Interviewer: The target is a cytidylate kinase-like family protein from Oscillospiraceae: MSHRIITIEREYASGGREIGEMIAERLGIPCYNREILQMASERCNVSMDYLETAEEAAPKSFLYTLMLTSSPTRTIEENLPLSDKVYIIETNIIRELAEKGDCVIVGRCASYILRDLENLFNVFIYADTKSRSERAVQEYHVDERRVEAMLRKIDKRRETFYSINTGGNWYDKDNYHLCLNSGALGLELCADIVVETAKKTIY

The starting antibody Fv, with heavy (HC) and light (LC) chains each numbered sequentially, is: VH: QVQLVQSGAEVKKPGSSVKVSCKASGGTFNKYGVHWVRQAPGQGLEWIGRITPRFGRTNYNQKFKGRATITADKSTSTAYMELSSLRSEDTAVYYCARIASPLNIIFAYWGQGTLVTVSS VL: QIQLTQSPSSLSASVGDRVTITCSASSSIAPLYWYQQKPGKAPKAWIYYGSNLESGVPSRFSGSGSGTDYTLTISSLQPEDFATYYCQQDKFQQRTFGGGTKVEIK

Predicted structure:
């Protein structure tokens, strides 16, 4: 029996991670977000902060080049950009998790990586700039004078990471089964909608 | 056991269309997507595209865009590949194929193949 | 699309020979897959992730390589190994196959 996987892609500070955690709790299944990057950090022997920056960075950056020249391994392509190495390792982790059991996976191109699965439900969470700014400042402690630039910066990094690794457009609604405006609906209702829809489609 | 059973051989005229079916048995149609691969006589393998039938999501080899249409009927556990504006170089054996596990995306299951001959 | 070039396109060999087949990609890929196909039959899954044997594949088969260059090796060719071998990649949702290497009896 194929396991049931819910993927969450999201604009920065839209509450997508929180919604993913709520969905997972209500269904009694694990939610993977930073755990995937943590597992990749262990396999690559690098820090999570460095991986997170490099994962969403453009290929061939000066920092990436410097890190590549200090890497000791010869088994996986010394010439691969760090973001490509991270993507390959995260791909393997995501596939392992999908084989292990039902789960919610936040970000990491999971909808693309698992694209051949039938019991895959892909969700995109977005919200207005005001809602996202308030969450970033109040809950993520982002400087309120810089928050709108931060929103654009991180969304652009996610868009770039997605296009480089999948060839597709992150914002294309056709990538997703369900797109929800958390600014208008609130996090609780978004989680309820996803849970009930998943129960009627992949469960 | 997973089995993929395809429709029989077809002979078609240039400019026409062909629709090949692939029926999944063994209760697995709703686990993984269905892919289509063709092989011209004496030639190699060429991927055409895929569908995930639950939501009808498709992806095509860009070479076939505008000519290939992949659909599915969940009630009969059957996928279809339609190729339009046929030419003699479209003469090939057409296969459906599937993966067995999310861990390994190699095509583990193949249909028996459907010979489509395009001739005047 | 990423092009896969297999070499040689065909070869003749005797039972017991060591056979090596190469697959070169136009840009870096990971992972690579191999299929075996006998005349009149559908392809069979053979090697995944470059080096892992599918269930039922004899240990005389091995795969290696990374990046752009991959090989499939048969250490001691057997009568049932006469077939065509294809490599395949799946980067950017565009699966492509190599042109095949036909292994024939000498």
């Amino acid at each position: 029996m194929s396991h049931r996987i819910i993927t969450i892609e999201r604009e920065y500070a839209s509450g997508g991670r929180e919604i993913g955690e709520m969905i997972a709790e209500r269904l009694g299944i694990p939610c993977y977000n930073r755990e995937i990057l943590q597992m990749a950090s262990e396999r690559c022997n690098v820090s999570m902060d460095y991986l997170e920056t490099a994962e969403e960075a453009a290929p061939k950056s000066f920092l990436y080049t410097l890190m590549l020249t200090s890497s000791p391994t010869r088994t996986i392509e010394e010439n691969l950009p760090l973001s490509d190495k991270v993507y390959i390792i995260e791909t393997n982790i995501i596939r392992e998790l999908a084989e292990k059991g039902d789960c919610v996976i936040v970000g990491r191109c999971a909808s693309y990586i698992l694209r051949d699965l039938e019991n895959l439900f892909n969700v995109f969470i977005y919200a207005d700039t005001k809602s996202r700014s308030e969450r970033a400042v109040q809950e993520y402690h982002v400087d309120e004078r810089r928050v709108e630039a931060m929103l654009r910066k991180i969304d652009k990094r996610r868009e770039t990471f997605y296009s480089i690794n999948t060839g597709g457009n992150w914002y294309d609604k056709d990538n997703y089964h369900l797109c929800l405006n958390s600014g208008a609906l609130g996090l609780e209702l978004c989680a309820d909608i996803v849970v009930e829809t998943a129960k009627k489609t992949i469960y | 056991q997973v089995q993929l059973v395809q429709s029989g051989a077809e002979v078609k005229k240039p400019g026409s269309s062909v629709k090949v079916s692939c029926k999944a048995s063994g209760g697995t149609f709703n686990k993984y997507g269905v892919h289509w691969v063709r092989q011209a006589p004496g030639q190699g393998l060429e991927w055409i595209g895929r569908i995930t039938p639950r939501f009808g999501r498709t992806n095509y080899n860009q070479k076939f865009k505008g000519r290939a249409t992949i659909t599915a009927d969940k009630s009969t556990s059957t996928a279809y590949m339609e190729l339009s504006s046929l030419r003699s170089e479209d003469t090939a054996v057409y296969y459906c194929a599937r993966i067995a596990s999310p861990l390994n995306i190699i095509f583990a299951y193949w249909g028996q193949g459907t010979l489509v001959t395009v001739s005047s | 699309q990423i092009q896969l070039t297999q070499s040689p396109s065909s070869l003749s060999a005797s039972v017991g020979d060591r056979v090596t087949i190469t697959c070169s990609a136009s840009s870096s890929i990971a992972p690579l897959y191999w299929y075996q196909q006998k005349p009149g039959k559908a392809p069979k899954a053979w090697i995944y992730y470059g080096s892992n044997l599918e269930s039922g594949v004899p240990s005389r088969f091995s795969g290696s390589g990374s990046g752009t260059d991959y090989t499939l090796t048969i250490s001691s060719l057997q009568p049932e190994d006469f077939a065509t071998y294809y490599c395949q990649q799946d980067k950017f949702q565009q699966r492509t196959f190599g042109g095949g290497t036909k292994v024939e009896i000498k």

Designer: Every structure here, and every gain, loss or lack of change, is computed rather than measured.

Interviewer: What does HC F29W/T52N do together with LC D90Q?

Designer: It makes a far poorer predicted binder, with no reliable bound arrangement. In the starting design, our reference, LC Asp90 forms a salt bridge with target Arg115, HC Thr52 rests against target Asp116, and HC Phe29 grazes target Glu118. Neutralizing the aspartate plausibly hurts, but the three effects cannot be separated.

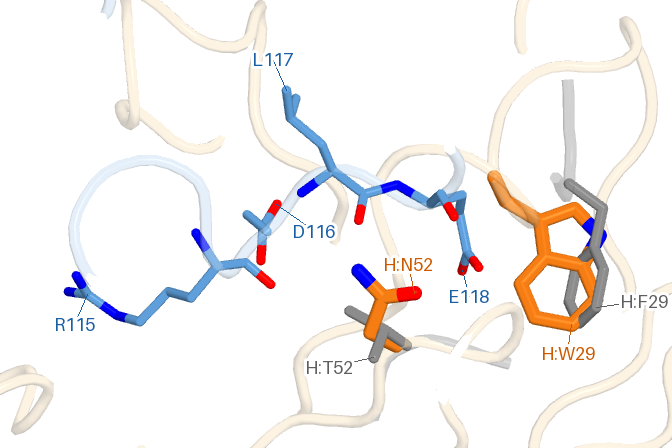
HC F29W/T52N overlaid on the reference pose near target Asp116 and Glu118, with old side chains gray, new ones orange and target residues blue. Throughout, dashed lines are the polar contacts of just the one model drawn; some don't hold up in repeat predictions, and the text doesn't count them.

Interviewer: How about HC K31V/T52Y/S101R, spanning all three heavy-chain loops?

Designer: That is predicted to be very harmful. HC Lys31 normally meets target Met1 and Ser2, while HC Ser101 brushes target Glu99. Tyrosine may be too bulky where HC Thr52 meets target Asp116, though the variant's placement is too uncertain to tell.

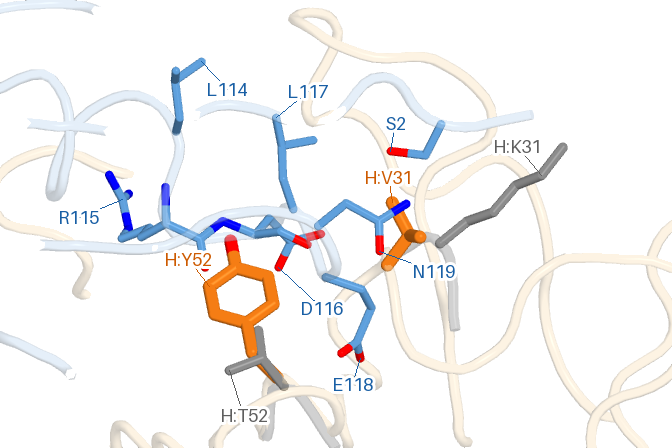
HC K31V/T52Y overlaid on the reference pose near target Ser2, Asp116 and Glu118.

Interviewer: And HC Y32H/I99R/L103E, in CDR-H1 and CDR-H3?

Designer: It is a much poorer predicted binder, without a dependable pose. In the reference, HC Tyr32 contacts target Leu117, HC Ile99 contacts target Asp116, and HC Leu103 lies along the target helix bearing Arg95, Glu96 and Glu99. A new glutamate could be repelled by those two acids.

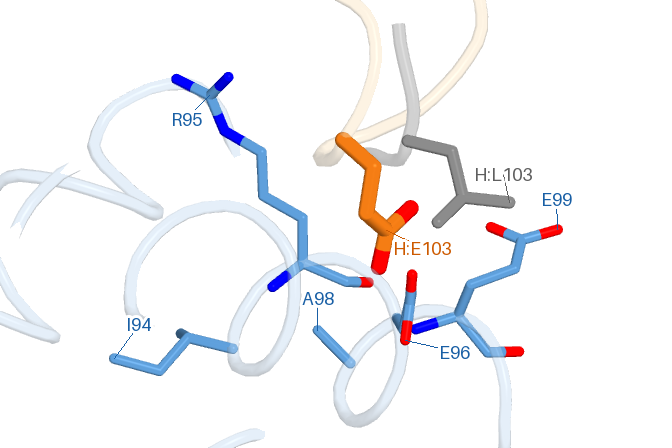
HC L103E overlaid on the reference pose near target Arg95, Glu96 and Glu99.

Interviewer: What happens with HC F55L plus LC Y33T/F92R?

Designer: Predicted binding falls sharply, and no clear pose emerges. HC Phe55 ordinarily nestles among target Phe121, His177, Thr201 and Ile202, LC Phe92 covers target Asn165 through Gly167, and LC Tyr33 skims target Arg95. Removing three rings at once probably sacrifices too much packing.

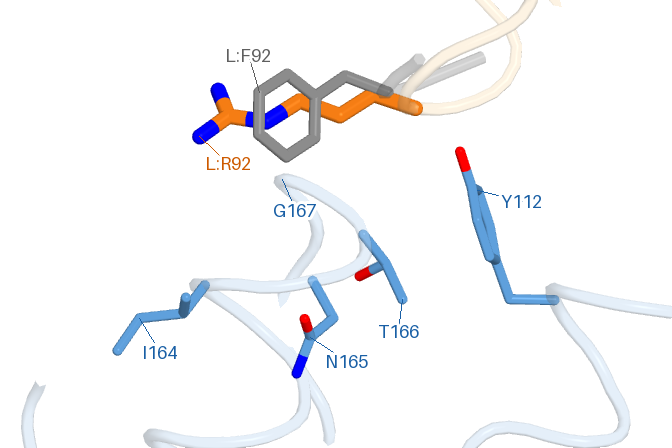
LC F92R overlaid on the reference pose near target Tyr112 and Asn165 through Gly167.

Interviewer: What about HC N30Q alone, in CDR-H1?

Designer: It is predicted to be very harmful, leaving the pose uncertain. HC Asn30 makes only glancing contact with target Glu118 and Asn119, so the contacts don't explain why one extra methylene costs so much.

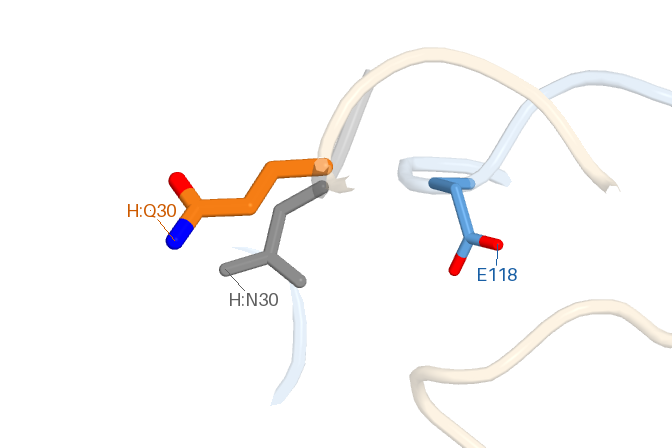
HC N30Q beside target Glu118.

Interviewer: How does LC P31E fare in CDR-L1?

Designer: It gives a better predicted binder and becomes the reference. Proline has no consistent target contact, whereas glutamate forms a salt bridge with Arg95 on a target helix. That charge pairing likely drives the gain, and neighboring LC Ala30 now also meets target Ile88.

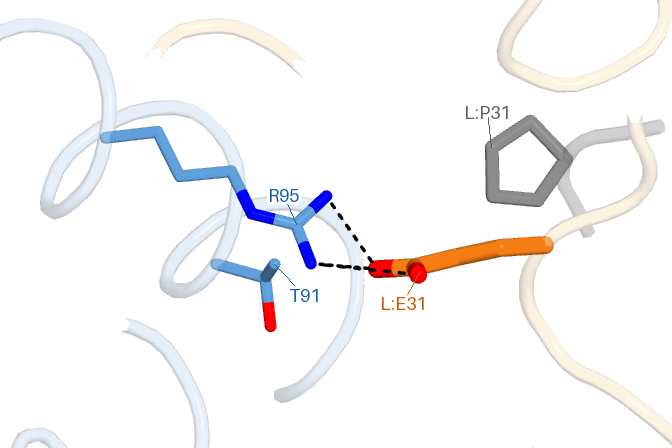
LC P31E beside target Thr91 and Arg95.

Interviewer: From there, what does HC R54Y do in CDR-H2?

Designer: The result is a far poorer predicted binder that cannot be placed reliably. HC Arg54 hydrogen-bonds to target Asn119 and the backbones of target Glu118 and Thr201. A rigid, neutral ring presumably cannot follow the path of that flexible, positive side chain.

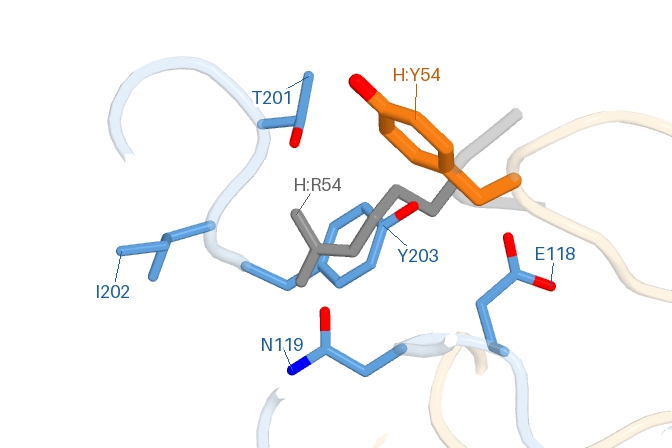
HC R54Y beside target Glu118, Asn119, Thr201 and Ile202.

Interviewer: And HC G33A, in CDR-H1?

Designer: This mutation is predicted to be helpful and is carried forward. Alanine keeps the backbone hydrogen bond to target Asp116 and adds packing against it, suggesting the methyl fills a small gap. The antibody's own LC Arg95 also gains a salt bridge to that aspartate, although HC Thr52 loses touch with it and HC Lys31 leaves target Met1.

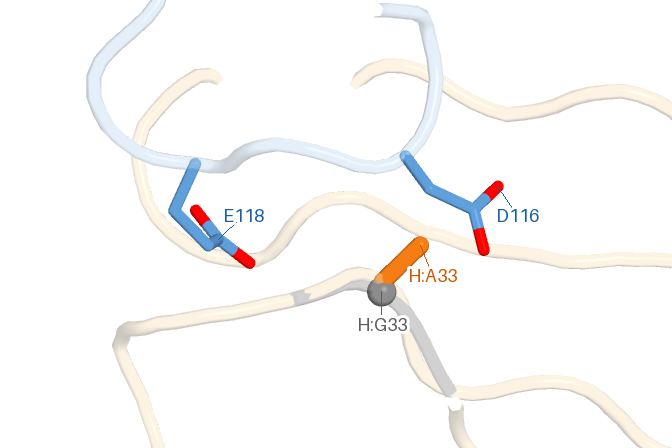
HC G33A beside target Asp116 and Glu118.

Interviewer: What comes of LC A30S, in CDR-L1?

Designer: It is predicted to be harmless but no better, so alanine stays. Either small side chain sits against target Ile88, and the hydroxyl adds no hydrogen bond to the target. HC Lys31 regains target Met1 without evident benefit.

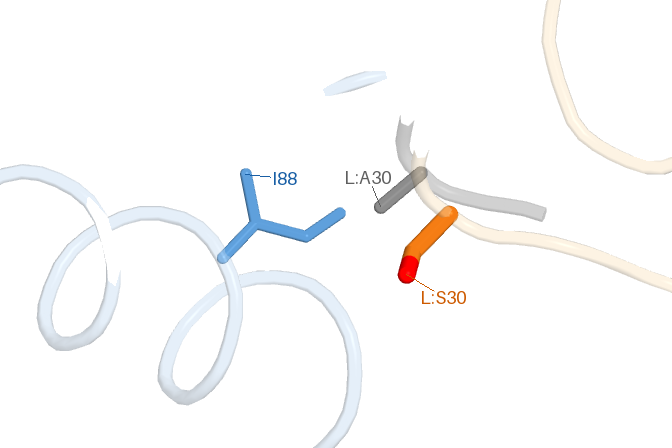
LC A30S beside target Ile88.

Interviewer: And LC Q93W, in CDR-L3?

Designer: Predicted binding is about the same, and the reference stands. Tryptophan leans on target Tyr112 and Arg115 just as glutamine does, so the ring apparently has room but finds no new partner.

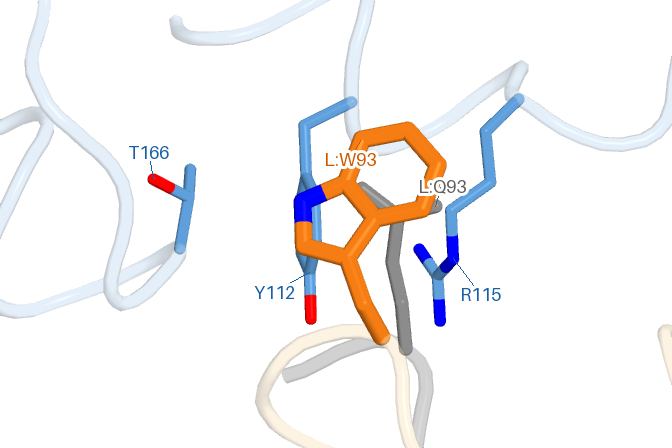
LC Q93W beside target Tyr112, Arg115 and Thr166.

Interviewer: What about its neighbor, LC F92L?

Designer: That is a poorer predicted binder. Leucine retains the backbone hydrogen bond to target Tyr112 and contact with target Gly167, but loses target Asn165 and Thr166. LC Gln93 also slips off target Arg115. The flat ring seems to cover this surface better than a short, branched chain.

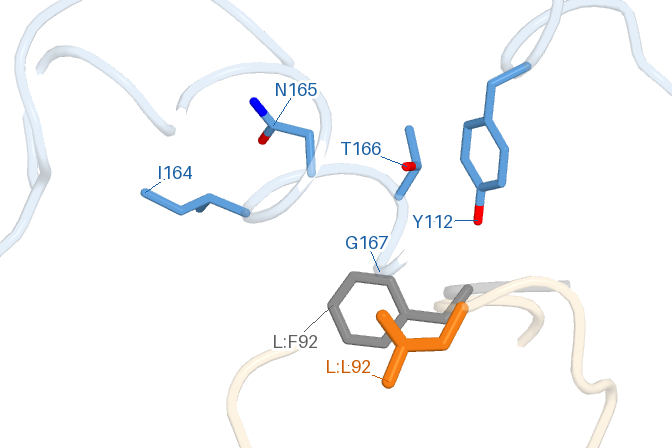
LC F92L beside target Tyr112 and Asn165 through Gly167.

Interviewer: How does the step combining HC R54K with LC Y49F/F92M turn out?

Designer: It is predicted to be harmless overall, and is not kept. HC Lys54 holds target Glu118 and Thr201 but drops Asn119. LC Phe49 replaces a hydrogen bond to target Arg95 with packing, and LC Asp90 gains a backbone hydrogen bond to target Tyr112. LC Met92 loses the same two partners as leucine, so either the other changes compensate or those contacts don't fully explain leucine's penalty.

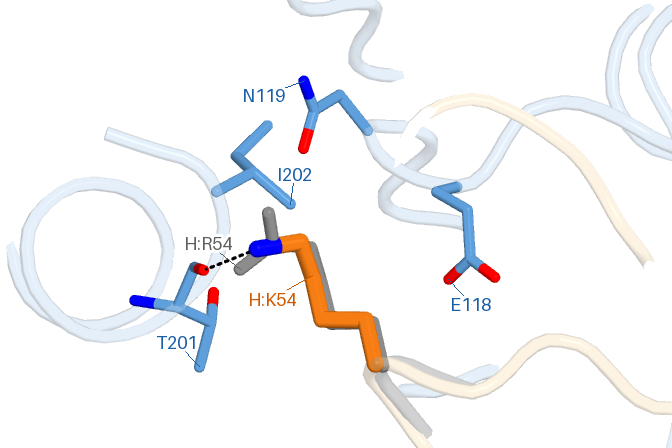
HC R54K beside target Glu118, Asn119, Thr201 and Ile202.

Interviewer: Back in CDR-H1, what does HC A33R do?

Designer: It is predicted to be very harmful, with no trustworthy pose. Alanine already lies against target Asp116, their backbones hydrogen-bonded. Arginine's charge complements that aspartate, but there is probably no space for it.

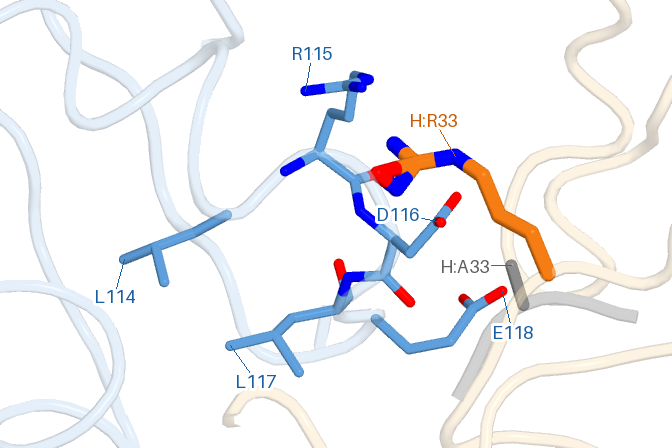
HC A33R beside target Arg115, Asp116 and Leu117.

Interviewer: And HC I105L, in CDR-H3?

Designer: It yields a poorer predicted binder. Isoleucine only brushes target Arg95 and Arg115, while leucine settles against target Arg95, as does HC Leu103. However, HC Pro102 loses target Ala98, and LC Arg95 loses its salt bridge to target Asp116. Those losses appear to outweigh the added packing.

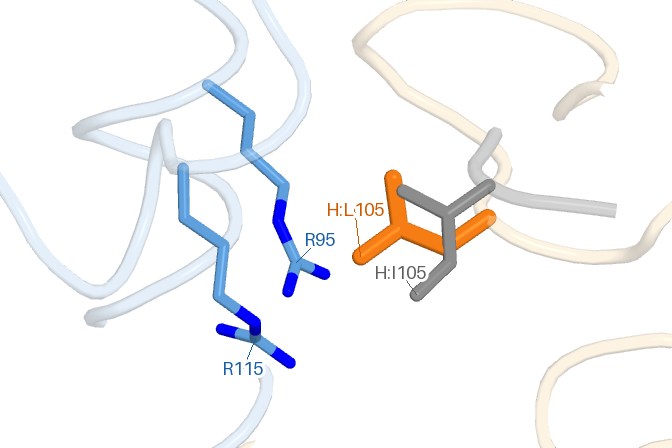
HC I105L beside target Arg95 and Arg115.

Interviewer: What follows from HC N30H/K31N/Y32L, consecutive mutations in CDR-H1?

Designer: A much poorer predicted binder, with no settled pose. In the reference, this stretch touches target Ser2 and Leu117 and pairs with the backbone of target Glu118. Changing it may disturb that alignment, though no single mutation can be blamed.

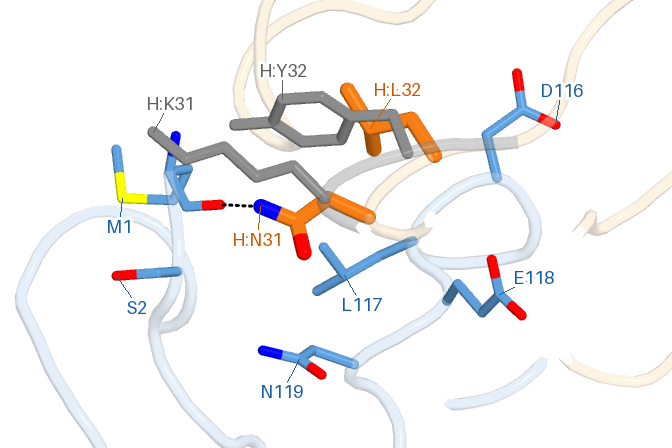
HC K31N/Y32L beside target Ser2, Leu117 and Glu118.

Interviewer: How about HC K31R/P53T with LC Y49W?

Designer: Together they are predicted to be helpful, and all three join the reference. HC Arg31 preserves lysine's contacts. In CDR-H2, HC Thr53 hydrogen-bonds to target Glu118 through both backbone and side chain, where proline, lacking an amide hydrogen and a hydroxyl, merely packs. In CDR-L2, LC Trp49 gives up tyrosine's hydrogen bond to target Arg95 and lies against target Asn92. The new bonds are a plausible cause, but no variant isolates them.

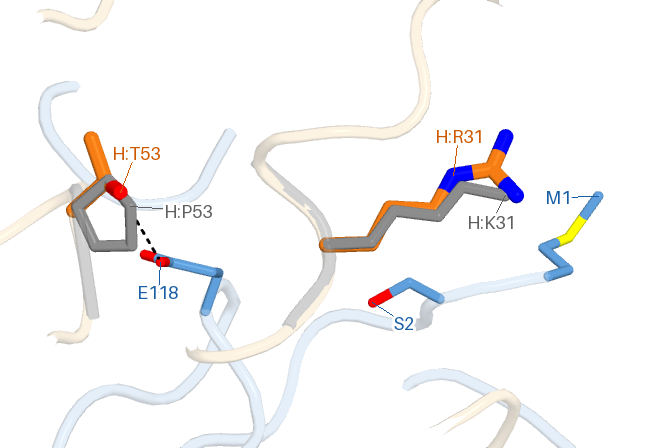
HC K31R/P53T beside target Met1, Ser2 and Glu118.

Interviewer: And HC Y32F/F55Y/S101Y?

Designer: That is a far poorer predicted binder. HC Phe32 still meets target Leu117, and HC Tyr101, like serine, only grazes target Glu99. But HC Tyr55 keeps just target His177, losing Phe121, Thr201 and Ile202, while HC Leu103 loses target Glu99. The added hydroxyl at HC position 55 may suit that largely nonpolar patch badly, though the other mutations could contribute.

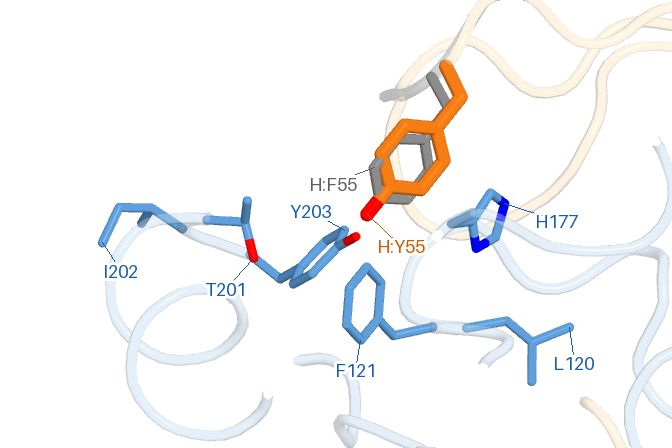
HC F55Y beside target Phe121, His177, Thr201 and Ile202.

Interviewer: Which design ranks highest overall?

Designer: The one carrying HC K31R/G33A/P53T and LC P31E/Y49W. It is a far better predicted binder than the start, with a confidently modelled interface: VH: QVQLVQSGAEVKKPGSSVKVSCKASGGTFNRYAVHWVRQAPGQGLEWIGRITTRFGRTNYNQKFKGRATITADKSTSTAYMELSSLRSEDTAVYYCARIASPLNIIFAYWGQGTLVTVSS VL: QIQLTQSPSSLSASVGDRVTITCSASSSIAELYWYQQKPGKAPKAWIYWGSNLESGVPSRFSGSGSGTDYTLTISSLQPEDFATYYCQQDKFQQRTFGGGTKVEIK

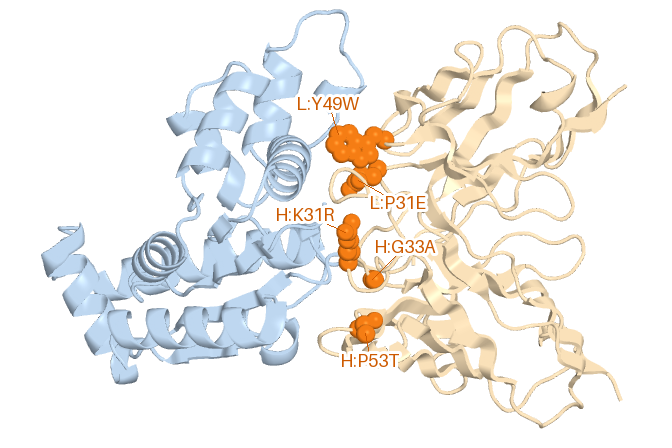
The final complex, target pale blue and binder pale orange, with side chains that differ from the start as orange spheres.

Interviewer: So what does this target want from a binder?

Designer: The predictions favor a close, polar fit around the target loop from Arg115 to Glu118. That means a small alanine at HC position 33, with HC His35, HC Arg50 and LC Arg95 also engaging target Asp116. It also means hydrogen-bond donors facing target Glu118, as HC Thr53 provides, and a flexible, positive side chain at HC position 54. Acids at LC positions 31 and 90 pair with target Arg95 and Arg115, respectively, while phenylalanines at HC position 55 and LC position 92 supply broad packing.

LC positions 30 and 93 show some latitude. The predictions disfavor bulk at HC position 33, tyrosine at HC position 54 and leucine at LC position 92, and they argue for caution with even conservative mutations of HC Asn30 and HC Ile105.